# Swapping side chains on a nanobody against an AsnC/Lrp protein

The target is the transcription regulator AsnC/Lrp ligand binding domain-containing protein from unclassified Candidatus Bathyarchaeota.

Target sequence: MDKALVLLTLEPTSERKVMDKLLTLKGVVEAHFLYGPYDAYVMIEAQTSSAIQELVIEKIRRIEGIGSTMTCFIAD

Starting nanobody, numbered sequentially along the chain: QLQLQESGPGLVKPSETLSLTCTVSGGSISEDYVLWGWIRQPPGKGLEWIGHIYANGIAYYNPSLENRVTISVDTSKNQFSLKLSSVTAADTAVYYCARHDLDNDAYDHRGQGTLVTVSS

The structures and binding effects described here may be plausible, but all are computed rather than measured.

## 1. Y33D

In the binder's CDR1, Tyr33 rests against target Lys21, Leu25 and Ile63. It also hydrogen-bonds to the backbone of Lys59 and, through its own backbone, to Thr24. With aspartate here, the mutant is predicted to bind far worse. No reliable pose emerges, probably because a small carboxylate cannot cover this largely nonpolar patch. The starting nanobody remains the working design.

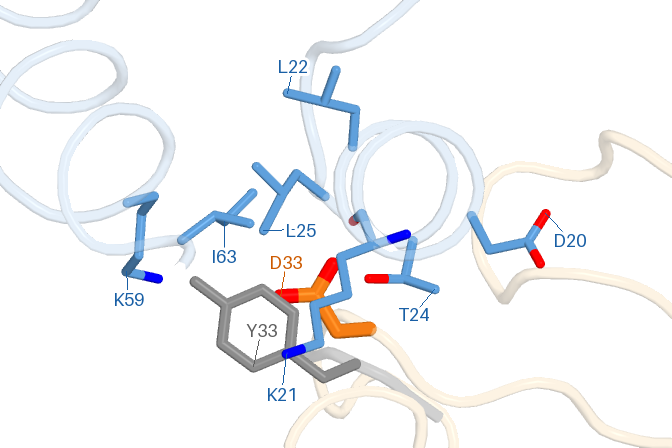
Y33D laid onto the earlier pose near target Lys21, Thr24, Leu25, Lys59 and Ile63, with the old side chain gray, the new one orange and target residues blue. Dashes in these pictures mark polar contacts in a single prediction; only those that persist from model to model count as bonds in the text.

## 2. Y54F

Tyr54 of CDR2 lies against Asp20, Leu23 and Thr24 on a target helix and hydrogen-bonds to Asp20. The phenylalanine mutant is predicted to bind better and becomes the working design. Its ring touches the same residues without the hydrogen bond, so the hydroxyl may have cost more to strip of water than its bond repaid.

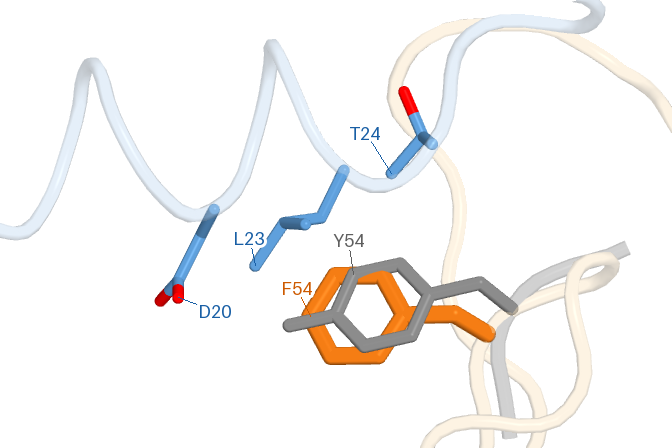
Y54F beside target Asp20, Leu23 and Thr24.

## 3. Y33G

Glycine removes the binder side chain that covers target Lys21, Leu25 and Ile63. This mutant is predicted to bind far worse and cannot be placed with confidence. Lost packing is the likely cause, perhaps compounded by a floppier loop. Tyr33 stays.

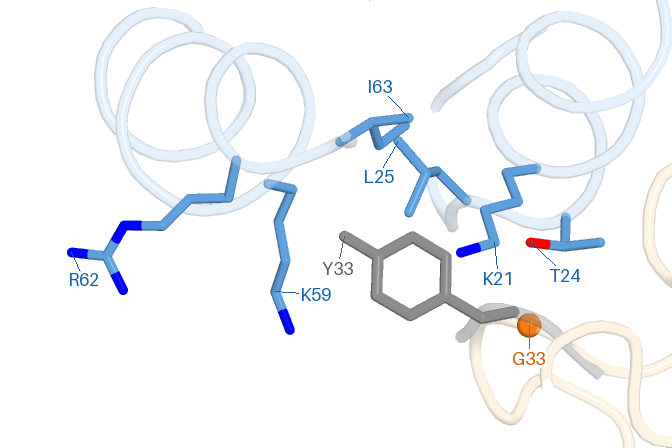
Y33G among target Lys21, Thr24, Leu25, Lys59 and Ile63.

## 4. D103N

Asp103 in CDR3 forms a salt bridge with target Lys21. Swapping in its neutral counterpart leaves predicted binding about the same. Asn103 hydrogen-bonds to that lysine, while binder Asn56 loses its bond to the backbone of target Leu23. A polar partner for Lys21 seems sufficient, but with no gain, the working design keeps Asp103.

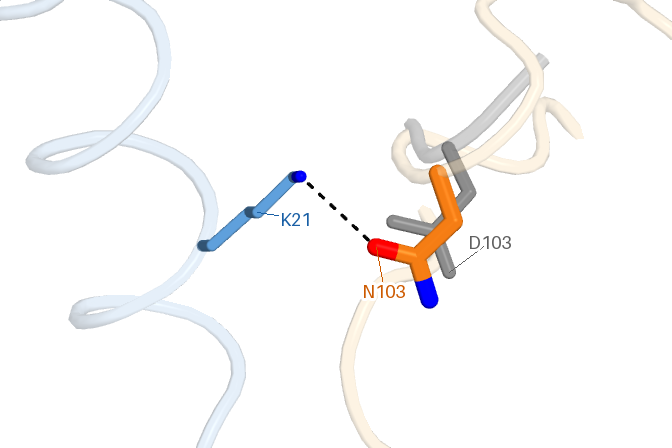
D103N next to target Lys21.

## 5. Y33N

Asparagine puts a small, neutral amide where binder Tyr33 meets target Lys21, Leu25 and Ile63. Predicted binding is far worse, with no dependable pose, and the swap is dropped. Since asparagine is uncharged, aspartate's trouble here probably came from losing the ring and not from charge alone.

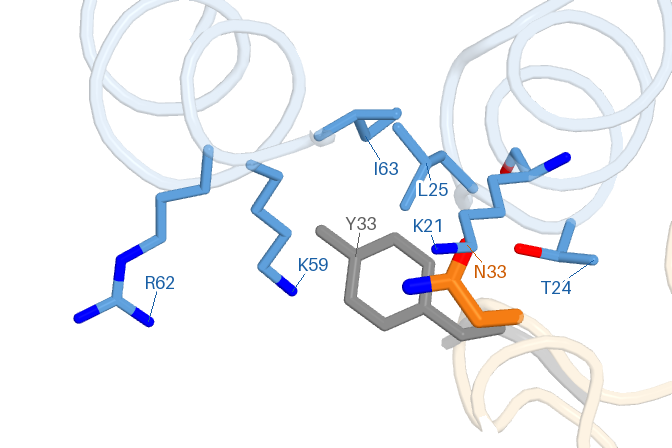
Y33N overlaid on the earlier pose, near target Lys21, Leu25, Lys59 and Ile63.

## 6. D32W

CDR1's Asp32 touches target Leu25 and Lys59, pairing its charge with the lysine. With tryptophan in its place, the nanobody is predicted to bind far worse. Its position on the target becomes uncertain. Tryptophan cannot form the salt bridge, and its bulk may be hard to fit. Asp32 is retained.

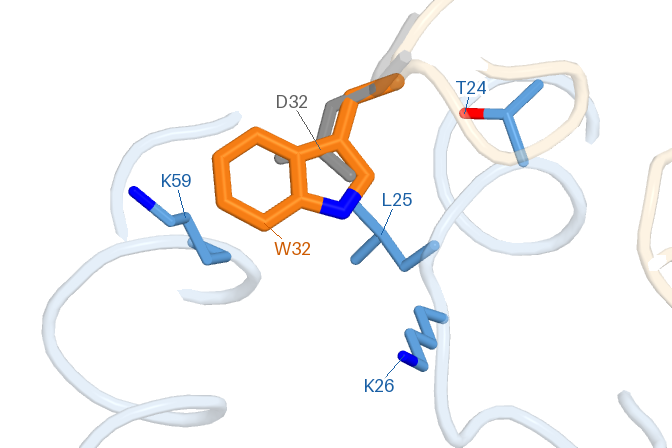
D32W with target Thr24, Leu25, Lys26 and Lys59.

## 7. V34Y+F54L

Binder Val34, in CDR1, only grazes target Thr24, whereas Phe54 sits against Asp20, Leu23 and Thr24. The double mutant is predicted to bind worse and is set aside. Tyr34 still just brushes Thr24, and Leu54 no longer reaches Asp20. That reduced coverage could explain the decline, though the swaps cannot be judged separately.

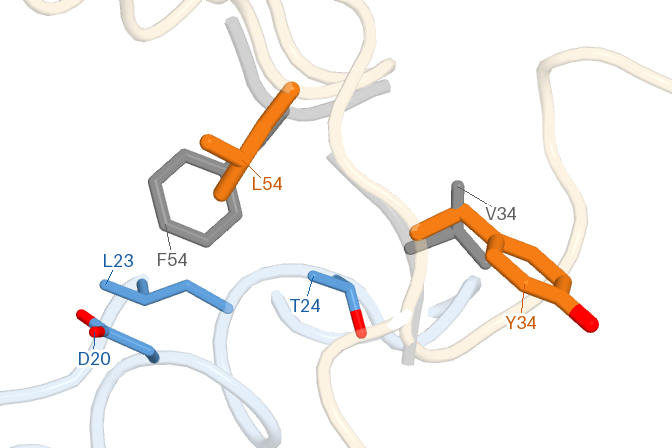
V34Y+F54L facing target Asp20, Leu23 and Thr24.

## 8. D32Y

Tyrosine now replaces binder Asp32, the neighbor of target Leu25 and salt-bridge partner of Lys59. The mutant is predicted to bind worse. Tyr32 touches both residues and adds target Lys26, but the charge pairing is gone. Extra packing apparently does not make up for it, so aspartate stays.

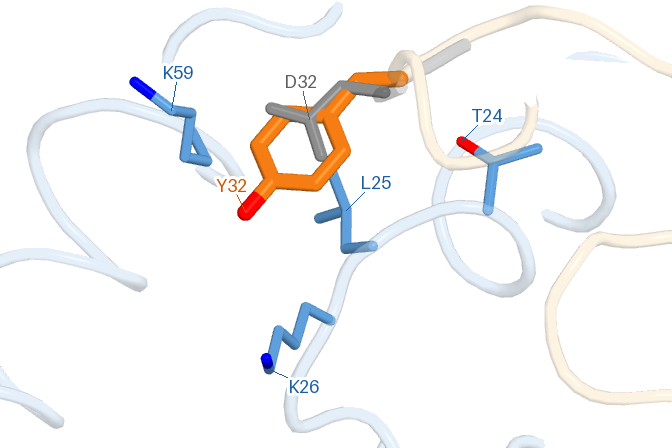
D32Y near target Thr24, Leu25, Lys26 and Lys59.

## 9. D108F

Asp108 of CDR3 makes no lasting contact with the target. Phenylalanine here gives a mutant that is predicted to bind worse and is not kept. Phe108 finds no steady partner either, although binder Tyr33 loses its hydrogen bond to the backbone of target Lys59. Direct contacts do not explain the result; a change in loop shape is one possibility.

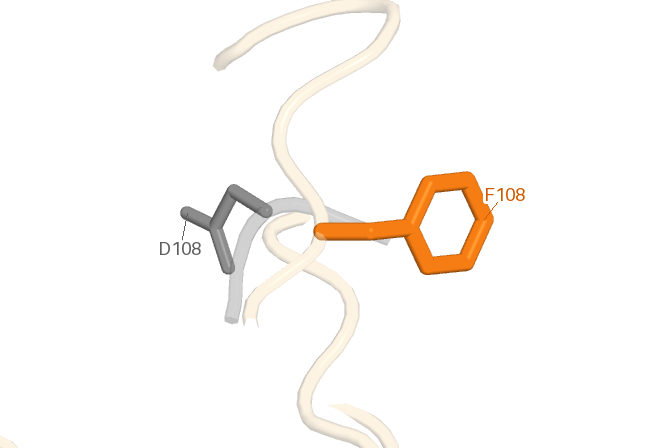
D108F, with the old binder laid onto the new pose and no target residue close enough to draw.

## 10. Y33Q+F54V

These swaps remove the binder's Tyr33 ring from target Lys21, Leu25 and Ile63, and its Phe54 ring from Asp20, Leu23 and Thr24. The result is predicted to bind far worse and has no convincing pose. Lost aromatic packing is a likely reason, though each swap's share is unknown. Neither is carried forward.

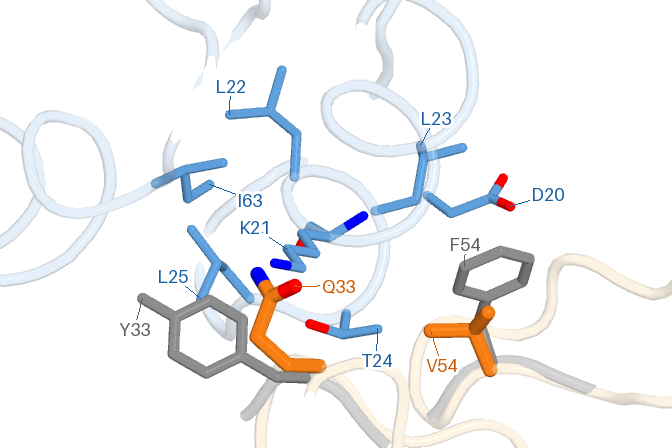
Y33Q+F54V on the earlier pose, by target Asp20, Lys21, Leu23, Thr24, Leu25 and Ile63.

## 11. L102P

Leu102 in CDR3 leans on target Asp20 and Lys21. The proline mutant is predicted to bind worse. Pro102 touches the same residues, so contacts alone give no explanation, but proline may constrain the loop unfavorably or offer less surface. Leucine remains.

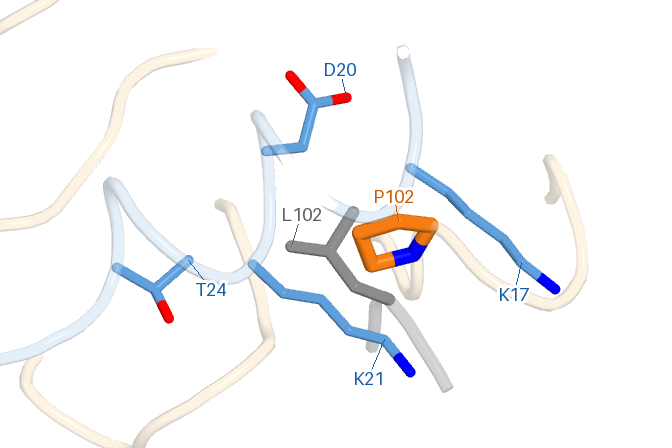
L102P alongside target Lys17, Asp20, Lys21 and Thr24.

## 12. F54Q

Glutamine takes the place of the binder ring lying across target Asp20, Leu23 and Thr24. Binding is predicted to be far worse, and no trustworthy pose is found. A flexible polar chain is probably a poor substitute for a flat, nonpolar face against this helix. The working design keeps Phe54.

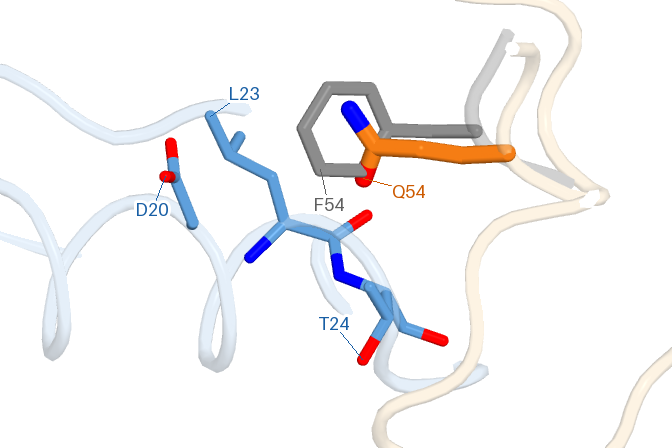
F54Q at target Asp20, Leu23 and Thr24.

## 13. N104D

Asn104 of CDR3 has no consistent target partner, and aspartate adds a negative charge there. The mutant is predicted to bind about as well as the working design. Asp104 also stays unengaged, which probably explains the indifference. The swap is not adopted.

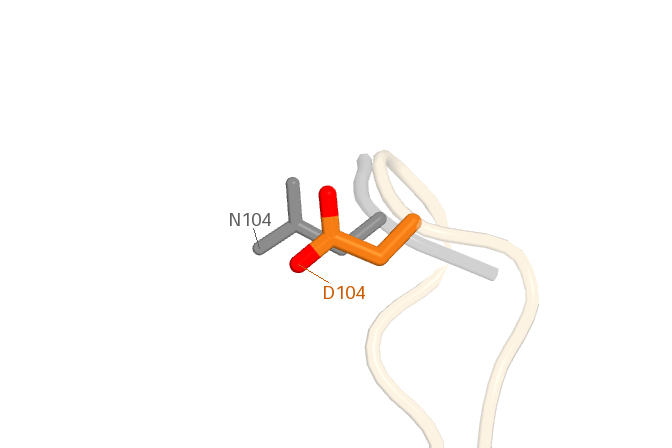
N104D, with no target residue near enough to show.

## 14. F54I+I58F

In CDR2, Phe54 covers target Asp20, Leu23 and Thr24, while Ile58 only skims Leu23. With their side chains exchanged, the nanobody is predicted to bind worse. Phe58 now settles against Leu23, but Ile54 loses Asp20, as Leu54 did. This again suggests that position 54 prefers a ring, although neither swap is tested alone. Both are discarded.

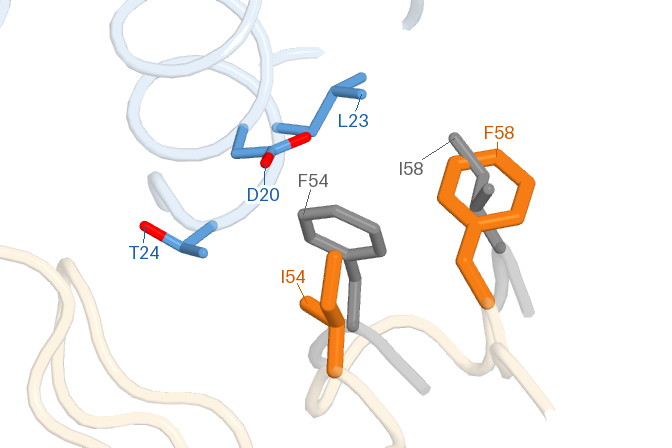
F54I+I58F against target Asp20, Leu23 and Thr24.

## 15. L35Y

Leu35 in CDR1 makes only glancing contact with target Thr24. The tyrosine mutant is predicted to bind better, and Tyr35 joins Phe54 in the working design. The new ring merely brushes target Asp20, and binder Tyr33 loses its bond to the backbone of target Lys59, so the contacts do not account for the gain. That bond, also lost with D108F, appears dispensable.

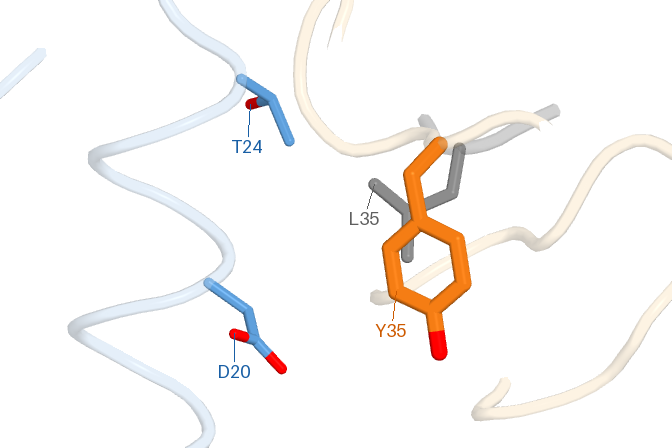
L35Y near target Asp20 and Thr24.

## 16. Y33K+L102K

Binder Tyr33 covers target Lys21, Leu25 and Ile63, with its backbone bonded to Thr24. Binder Leu102 meets Asp20 and Lys21, and its backbone now bonds to Lys17. With lysine at both positions, the mutant is predicted to bind far worse and lacks a credible pose. The pair may sacrifice packing while bringing positive charge to a lysine-rich surface. The working design is unchanged.

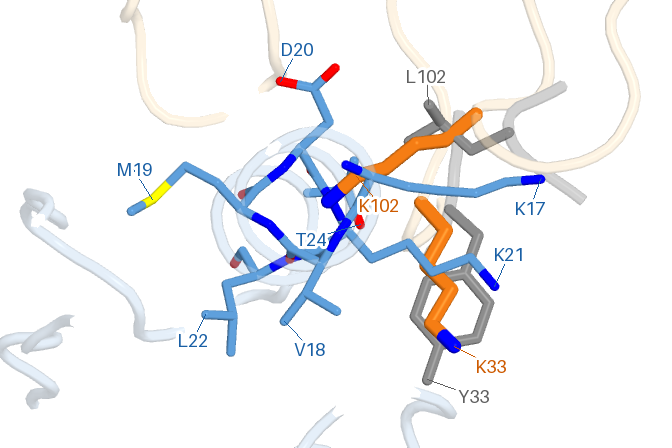
Y33K+L102K superimposed on the earlier pose, near target Lys17, Asp20, Lys21 and Thr24.

## 17. N56Y+H100Y

Asn56 in CDR2 hydrogen-bonds to the backbone of target Leu23 and Val28, while His100 in CDR3 has no stable target contact. This double mutant is predicted to bind better and becomes the working design. Tyr56 trades those bonds for packing against target Thr24, Leu25 and Lys26, and Tyr100 remains without a partner. The new packing is a plausible cause, but an indirect contribution from Tyr100 cannot be excluded.

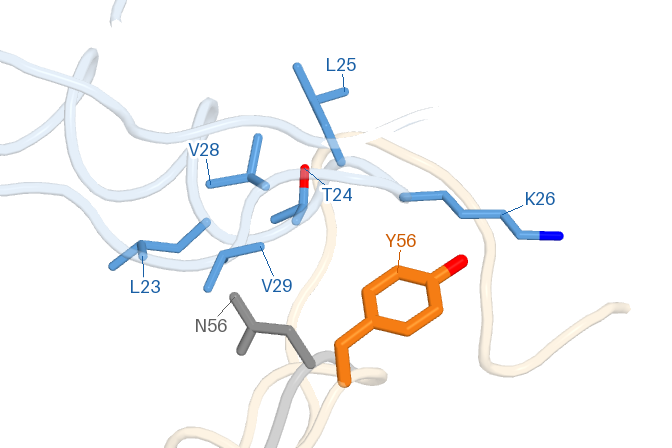
N56Y beside target Leu23, Thr24, Leu25, Lys26 and Val28.

## The resulting design and what the target wants

The best design overall carries L35Y+Y54F+N56Y+H100Y. It is predicted to bind far better than the starting nanobody, with moderate confidence in the modelled interface.

Final sequence: QLQLQESGPGLVKPSETLSLTCTVSGGSISEDYVYWGWIRQPPGKGLEWIGHIFAYGIAYYNPSLENRVTISVDTSKNQFSLKLSSVTAADTAVYYCARYDLDNDAYDHRGQGTLVTVSS

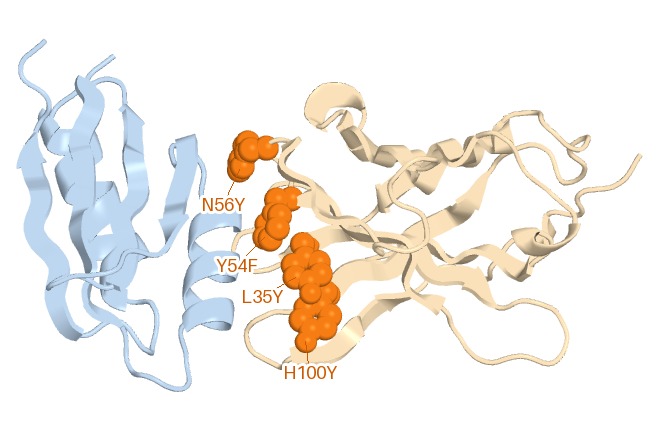
The whole final complex, with the target pale blue, the binder pale orange and side chains that differ from the start as orange spheres.

The predictions favor aromatic rings spread over the target's helix and the loop that follows it. Binder Tyr33 covers target Lys21, Leu25 and Ile63, and Phe54, better without a hydroxyl, covers Asp20, Leu23 and Thr24. Tyr56 extends the packing to target Lys26, though it is favored only as tested, together with Tyr100. Tyrosine is also preferred at binder position 35, for unclear reasons.

Around these rings, the predictions favor acidic or polar partners for the target's lysines. Binder Asp32 pairs with Lys59, Asp105 with Lys17, and Asp103 with Lys21, where asparagine serves about equally well. Binder Leu102 adds packing against target Asp20 and Lys21.

They disfavor small, polar or charged replacements for the binder's Tyr33, nonaromatic residues at 54, bulky rings at 32, proline at 102 and phenylalanine at 108. Added positive charge facing the target's lysines is probably also best avoided.